Mutating a minibinder against a DUF1877 family protein

The target, a DUF1877 family protein from Actinomycetes: MSLIVQAFVVEEDGTERDLDPPKPGGDLAGFEEWRKTVWGSAAVQALGAYWFPLLASGNPLTVPPHAVPELLEECALLRTHLDAIAPQADQWHTREWYVDALSKRLSNIKAVAEQALHAGGGVYFW

The starting binder, 63 residues long: MSPEAVRERLEKYAREAAQDVERFVRRHVRLGASPETFARKLRRIQGLQRLDFVEFFAGARPA

In silico complex, binder last:
Amino acid sequence: MSLIVQAFVVEEDGTERDLDPPKPGGDLAGFEEWRKTVWGSAAVQALGAYWFPLLASGNPLTVPPHAVPELLEECALLRTHLDAIAPQADQWHTREWYVDALSKRLSNIKAVAEQALHAGGGVYFW
Amino acid sequence: MSPEAVRERLEKYAREAAQDVERFVRRHVRLGASPETFARKLRRIQGLQRLDFVEFFAGARPA
Repeated sequence: MSLIVQAFVVEEDGTERDLDPPKPGGDLAGFEEWRKTVWGSAAVQALGAYWFPLLASGNPLTVPPHAVPELLEECALLRTHLDAIAPQADQWHTREWYVDALSKRLSNIKAVAEQALHAGGGVYFW
Repeated sequence: MSPEAVRERLEKYAREAAQDVERFVRRHVRLGASPETFARKLRRIQGLQRLDFVEFFAGARPA
């Protein structure tokens, strides 16, 4: 299935409200197995990412508003290393297909994080 | 692709879809969502699940 990413804002009473995605399909943050094989991979950890590897547990992840800039820095970092972190070719797809699929999901995460930044909110993965 | 591999992927999809519904329920119960908001968001998430699944197979290598 799919990892989902959303922006949220914290209302004055402390409750959270989820924002609609910036575009149709913009909530898609990768295939479920990518929690461990991409976002939580040794390659991503070796690049020094903090937030993305936390997805490997399968638990919901909240990036609080103050940490959204850190998430955006990680998006930029991973963008420059797509070939290093993308899944290998398998019986289903070429590596090139996976690089393209990864690029699309990383762009979705970045766009959601930008939406959160501009709203003064946070990012939630589930 | 072999029939067995396809069946295994379908079974994986079904398990993961159930996990997503459980995660969705935990989030939206905590947020106090109205029944209408809950149903609308649930339908959208299920549509996204189908899109990822269909995209995955649409480009799959032949058996």

The binder's two helices meet a site that includes the target's N-terminal Met1, the hydrophobic Leu28, Phe31, Trp92 and Trp126, and the charged Glu32, Glu33 and Arg105. All structures and outcomes here come from computation, and none has been measured. Each variant is made from, and compared with, the working design, meaning the best so far.

1. What does E16L+A60Y do, when binder Glu16 lies against target Met1 and Glu32, near Glu33, and binder Ala60 touches target Trp92? Computed binding goes down. The variant cannot be placed reliably on the target, so its contacts offer no explanation, and neither mutation can be singled out.

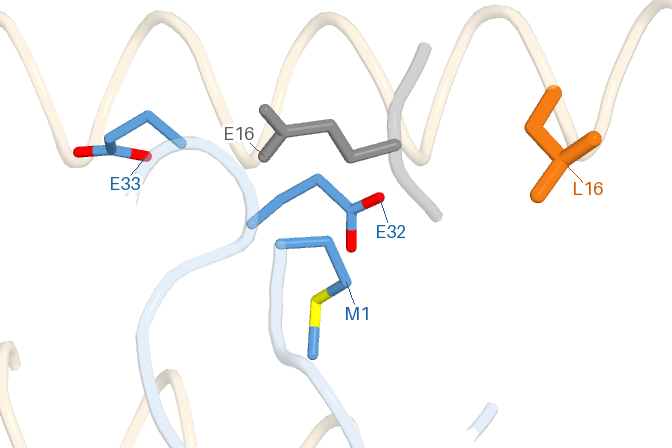
E16L is overlaid on the earlier design's pose, with the old side chain gray, the new one orange, and target Met1, Glu32 and Glu33 blue. Each close-up shows one of several predicted models, with close polar atoms joined by dashes; only those that persist from model to model count as bonds in the text.

2. How does E16D+Q19R fare, shortening that same glutamate and replacing a glutamine that grazes target Glu32? The pair is predicted to be tolerated, with no clear change, and is not kept. Binder Asp16 hydrogen-bonds to the target's Met1 backbone and Arg19 forms a salt bridge with target Glu32, so added polar contacts need not bring a gain.

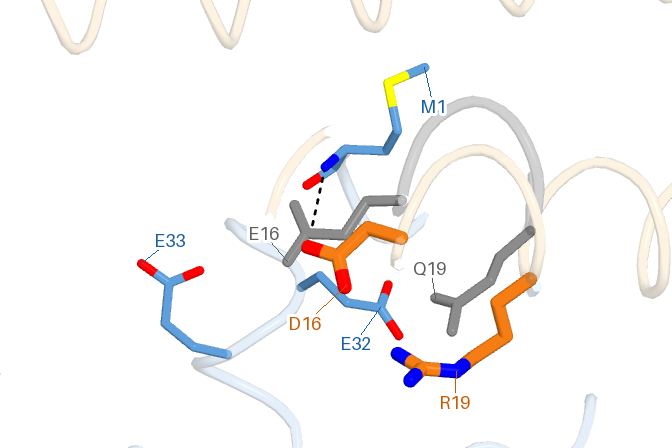
E16D+Q19R is shown with target Met1, Glu32 and Glu33.

3. What follows from Y13M, where the binder's tyrosine rests on target Met1? Predicted affinity increases, and this becomes the working design. The methionine only brushes Met1, and binder Arg23 loses its hydrogen bond to the target's Gly58 backbone, so the contacts do not explain the gain.

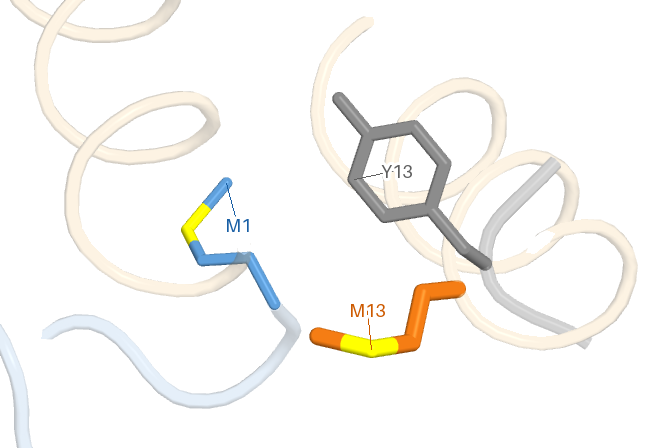
Y13M is shown beside target Met1.

4. Binder Leu31 touches target Glu16, and binder Phe56 nestles among target Phe31, Trp92 and His93, so what does L31F+F56I do? It is predicted to weaken binding greatly. No dependable arrangement of the complex emerges. Removing a ring from an aromatic cluster is a plausible cause, though L31F may contribute.

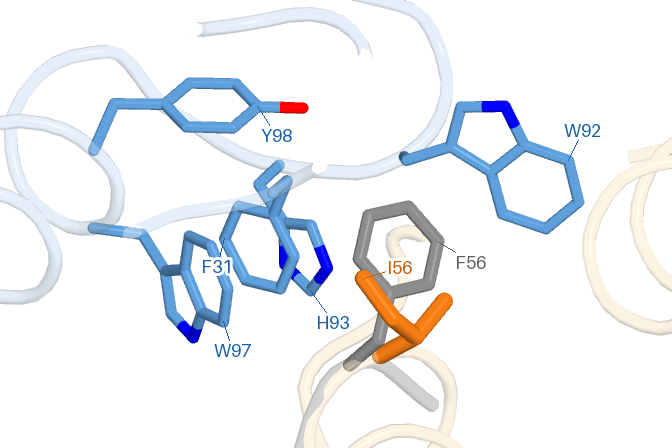
F56I appears among target Phe31, Trp92, His93, Trp97 and Tyr98.

5. What about L48N+F57Y, where the leucine lies across target Gly25, Asp27 and Leu28 and the phenylalanine meets target Trp92? The pair is predicted to destabilize the complex. Binder Tyr57 still meets Trp92, while Asn48 hydrogen-bonds to Asp27 and touches Leu28 but leaves Gly25. The new bond may not repay the lost nonpolar surface.

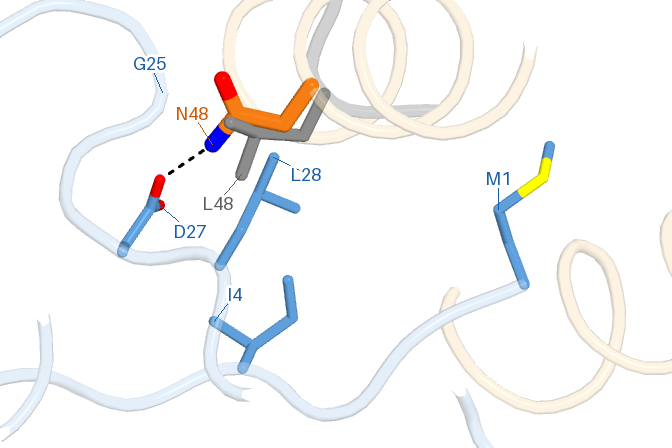
L48N is shown with target Gly25, Asp27 and Leu28.

6. Binder Lys12 and Glu55 form salt bridges with target Glu33 and Arg105, respectively, so how does K12R+E55L compare? Predicted affinity decreases, and the binder's placement becomes uncertain. Arginine keeps its position's charge whereas leucine cannot pair with Arg105, which makes E55L the likelier cause, although it is not tested alone.

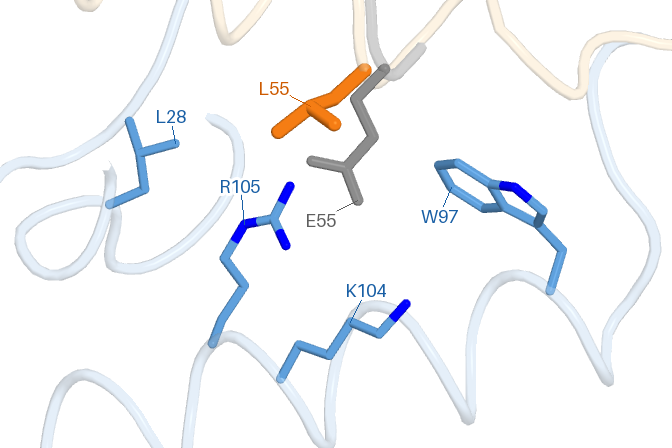
E55L appears with target Leu28, Trp97, Lys104 and Arg105.

7. What happens when F56H alone puts a different ring against target Phe31, Trp92 and His93? The mutation is predicted to be damaging, and it leaves no trustworthy picture of the interface. Histidine is smaller and more polar than phenylalanine. Together with the isoleucine variant, this suggests that the cluster prefers a large, nonpolar ring.

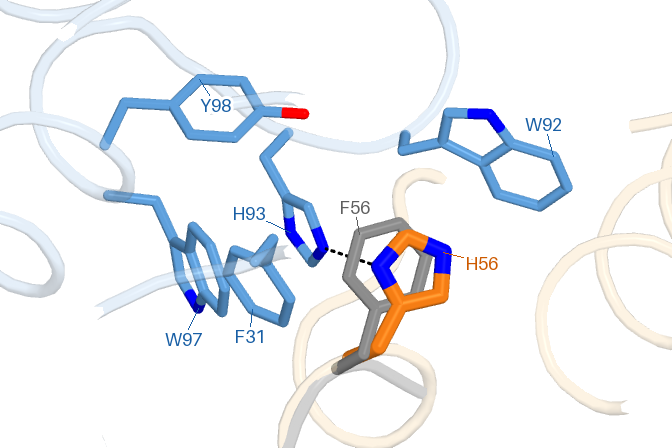
F56H appears among target Phe31, Trp92, His93, Trp97 and Tyr98.

8. What is the effect of K12Y, which replaces the lysine paired with target Glu33? It is predicted to weaken binding. The tyrosine lies against Glu33 and hydrogen-bonds to its side chain and backbone, but these neutral contacts apparently do not replace the attraction between opposite charges.

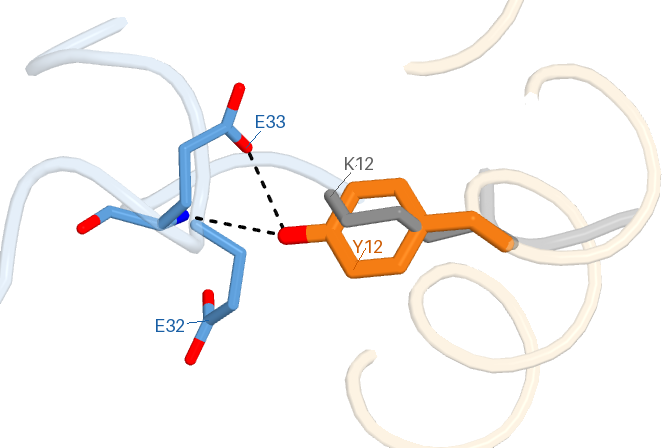
K12Y is shown beside target Glu32 and Glu33.

9. How does M1P+D52Q do, given that the binder's own Met1 touches target Trp92, while its Asp52 touches target Met1 and Phe31 and pairs with Arg105? Computed binding goes up, and both mutations join the working design. Binder Pro1 meets target Gln91 and Trp92. Binder Gln52 hydrogen-bonds to the target's Met1 backbone and Arg105 while resting on Leu28 and Phe31. Its longer, neutral side chain may suit this mixed surface, though the proline could share the credit.

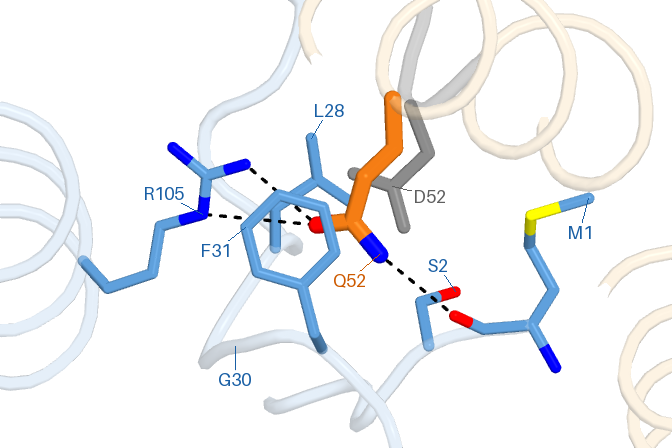
D52Q appears with target Met1, Ser2, Leu28, Gly30, Phe31 and Arg105.

10. What comes of D20Y+R61N, where the aspartate touches target Met1 and hydrogen-bonds to Ser2, and the arginine runs along the target loop from Asp90 to His93? The pair is predicted to destabilize the complex. Binder Tyr20 touches target Met1 and Trp126 without bonding to Ser2, and Asn61 only skims the loop. Either loss could be responsible.

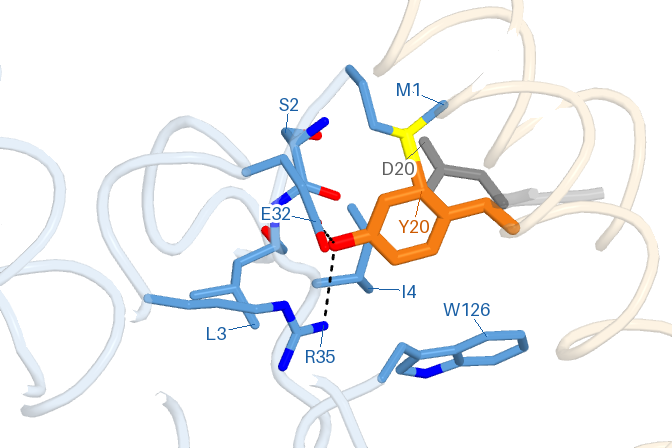
D20Y is shown with target Met1, Ser2, Glu32 and Trp126.

11. Binder Arg9 pairs with target Glu33 and leans on Trp92, and binder Leu48 covers target Gly25, Asp27 and Leu28, so what does R9K+L48Y bring? Predicted affinity decreases. The lysine keeps the arginine's partners, while the tyrosine trades Asp27 for target Pro24. A bulky ring may fit this loop less well than leucine.

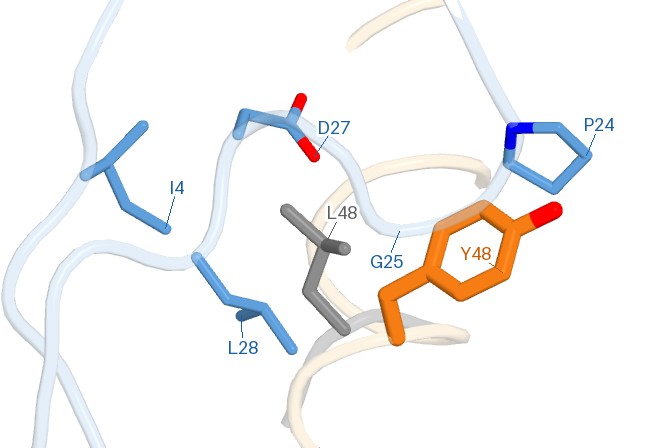
L48Y appears with target Pro24, Gly25, Asp27 and Leu28.

12. And R9W+R30K, which replaces that same Arg9 and an arginine with no lasting target contact? Computed binding goes down. Binder Trp9 touches target Trp92 without the Glu33 salt bridge, and Lys30 stays unengaged. Elsewhere, binder Asp20 loses a hydrogen bond to target Ser2, perhaps because the large ring shifts the binder.

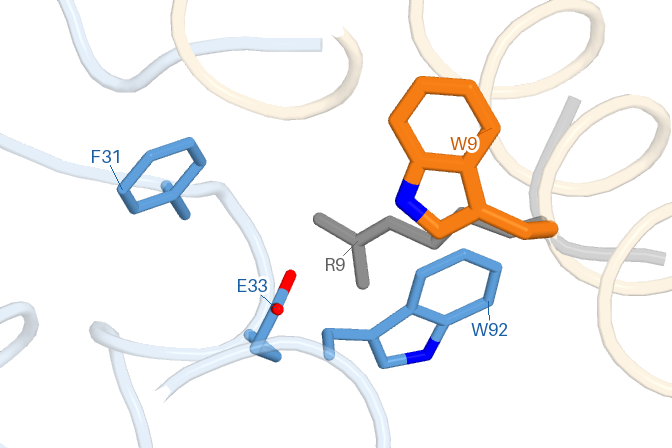
R9W is shown with target Phe31, Glu33 and Trp92.

13. What does R9Q+F24L do, changing Arg9 again along with a phenylalanine that sits on target Trp126? It is predicted to be advantageous, and both mutations are carried forward. Binder Gln9 keeps the contact with target Trp92, and Leu24 the one with Trp126. The salt bridge from position 9 thus seems dispensable, but the contacts do not reveal which mutation brings the gain.

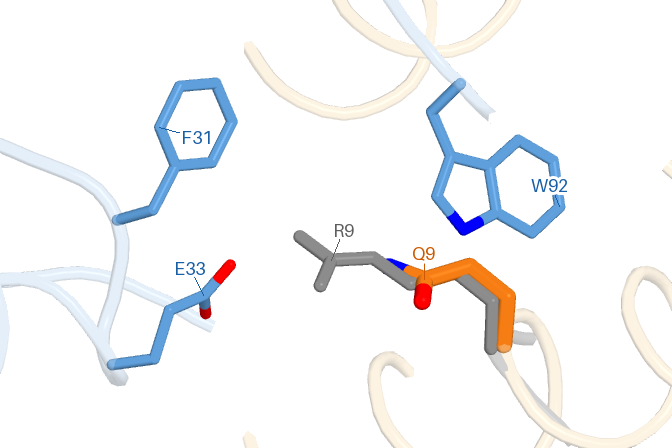
R9Q is shown with target Phe31, Glu33 and Trp92.

14. How does L24N+A60L compare, when the leucine rests on target Trp126 and the alanine scarcely reaches target Trp92 and His93? It is predicted to be damaging. Binder Asn24 still meets Trp126, and Leu60 makes fuller contact with Trp92 and His93. A polar amide may be a poor partner for tryptophan, or position 60 may have little room for bulk.

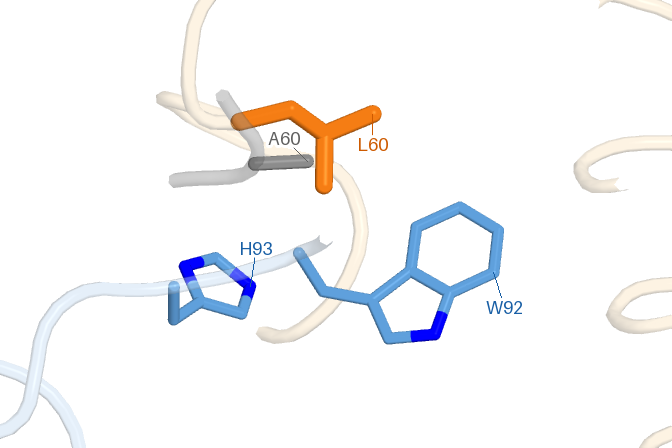
A60L appears beside target Trp92 and His93.

15. What results from H28Q+I45L, where the histidine has no consistent target partner and the isoleucine touches target Trp126? Predicted affinity increases sharply, and the working design takes both mutations. Binder Leu45 reaches target Ile4 as well as Trp126, while Gln28 just grazes target Asp18. Binder Arg23 also regains its bond to the target's Gly58 backbone. Leucine's shape probably fills this hydrophobic patch better, although neither mutation is isolated.

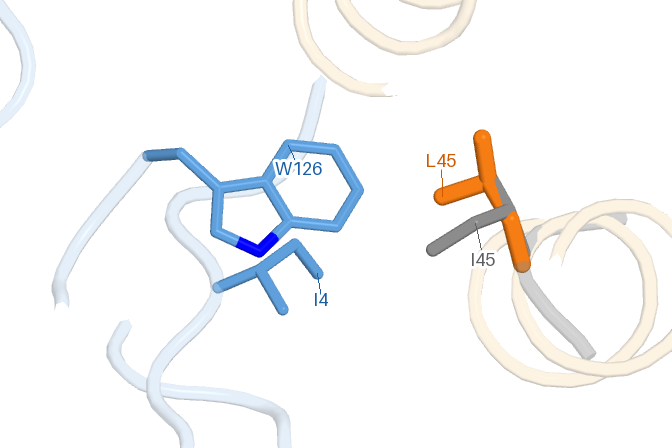
I45L is shown with target Ile4 and Trp126.

16. Binder Lys41 forms a salt bridge with target Asp20, and binder Phe53 lightly touches target Met1, so what does K41S+F53V change? Computed binding stays about level, and the variant is not kept. The serine has no stable partner, while the valine settles against Met1. Either the salt bridge adds little or the two changes offset each other.

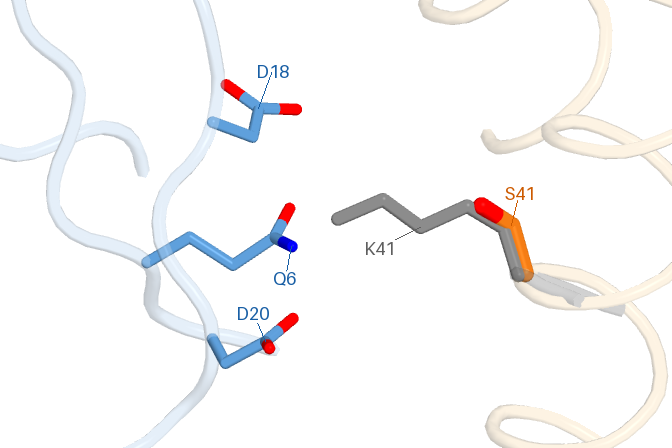
K41S appears with target Gln6, Asp18 and Asp20.

The best design overall is variant 15, which carries M1P+R9Q+Y13M+F24L+H28Q+I45L+D52Q and is predicted to bind far better than the start: PSPEAVREQLEKMAREAAQDVERLVRRQVRLGASPETFARKLRRLQGLQRLQFVEFFAGARPA

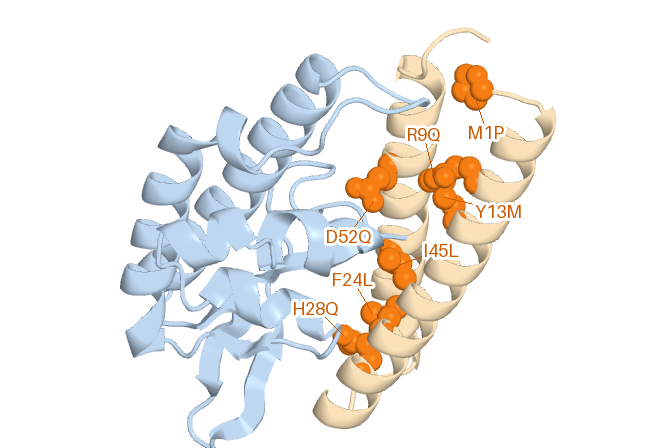
The final complex is shown with the target pale blue, the binder pale orange, and side chains that differ from the start as orange spheres.

The predictions favor a binder with well-fitted nonpolar side chains: Phe56 in the cluster of target Phe31, Trp92 and His93, Leu24 and Leu45 on target Trp126, and Leu48 beside target Leu28. At binder position 13, they prefer methionine to tyrosine.

Around these, the favored design pairs binder Lys12 with target Glu33 and binder Glu55 with target Arg105. Binder Asp20 and Gln52 hydrogen-bond to the target's N-terminal residues, while binder Pro1, Gln9 and Arg61 gather at target Trp92.

The clearest things to avoid in the binder are histidine at 56 and tyrosine at 12, each tested alone. Paired mutations argue more tentatively against isoleucine at 56, asparagine at 24, 48 or 61, leucine at 16 or 55, and bulky replacements at 9, 20, 48 or 60. An extra hydrogen bond or salt bridge is no guarantee of higher predicted affinity.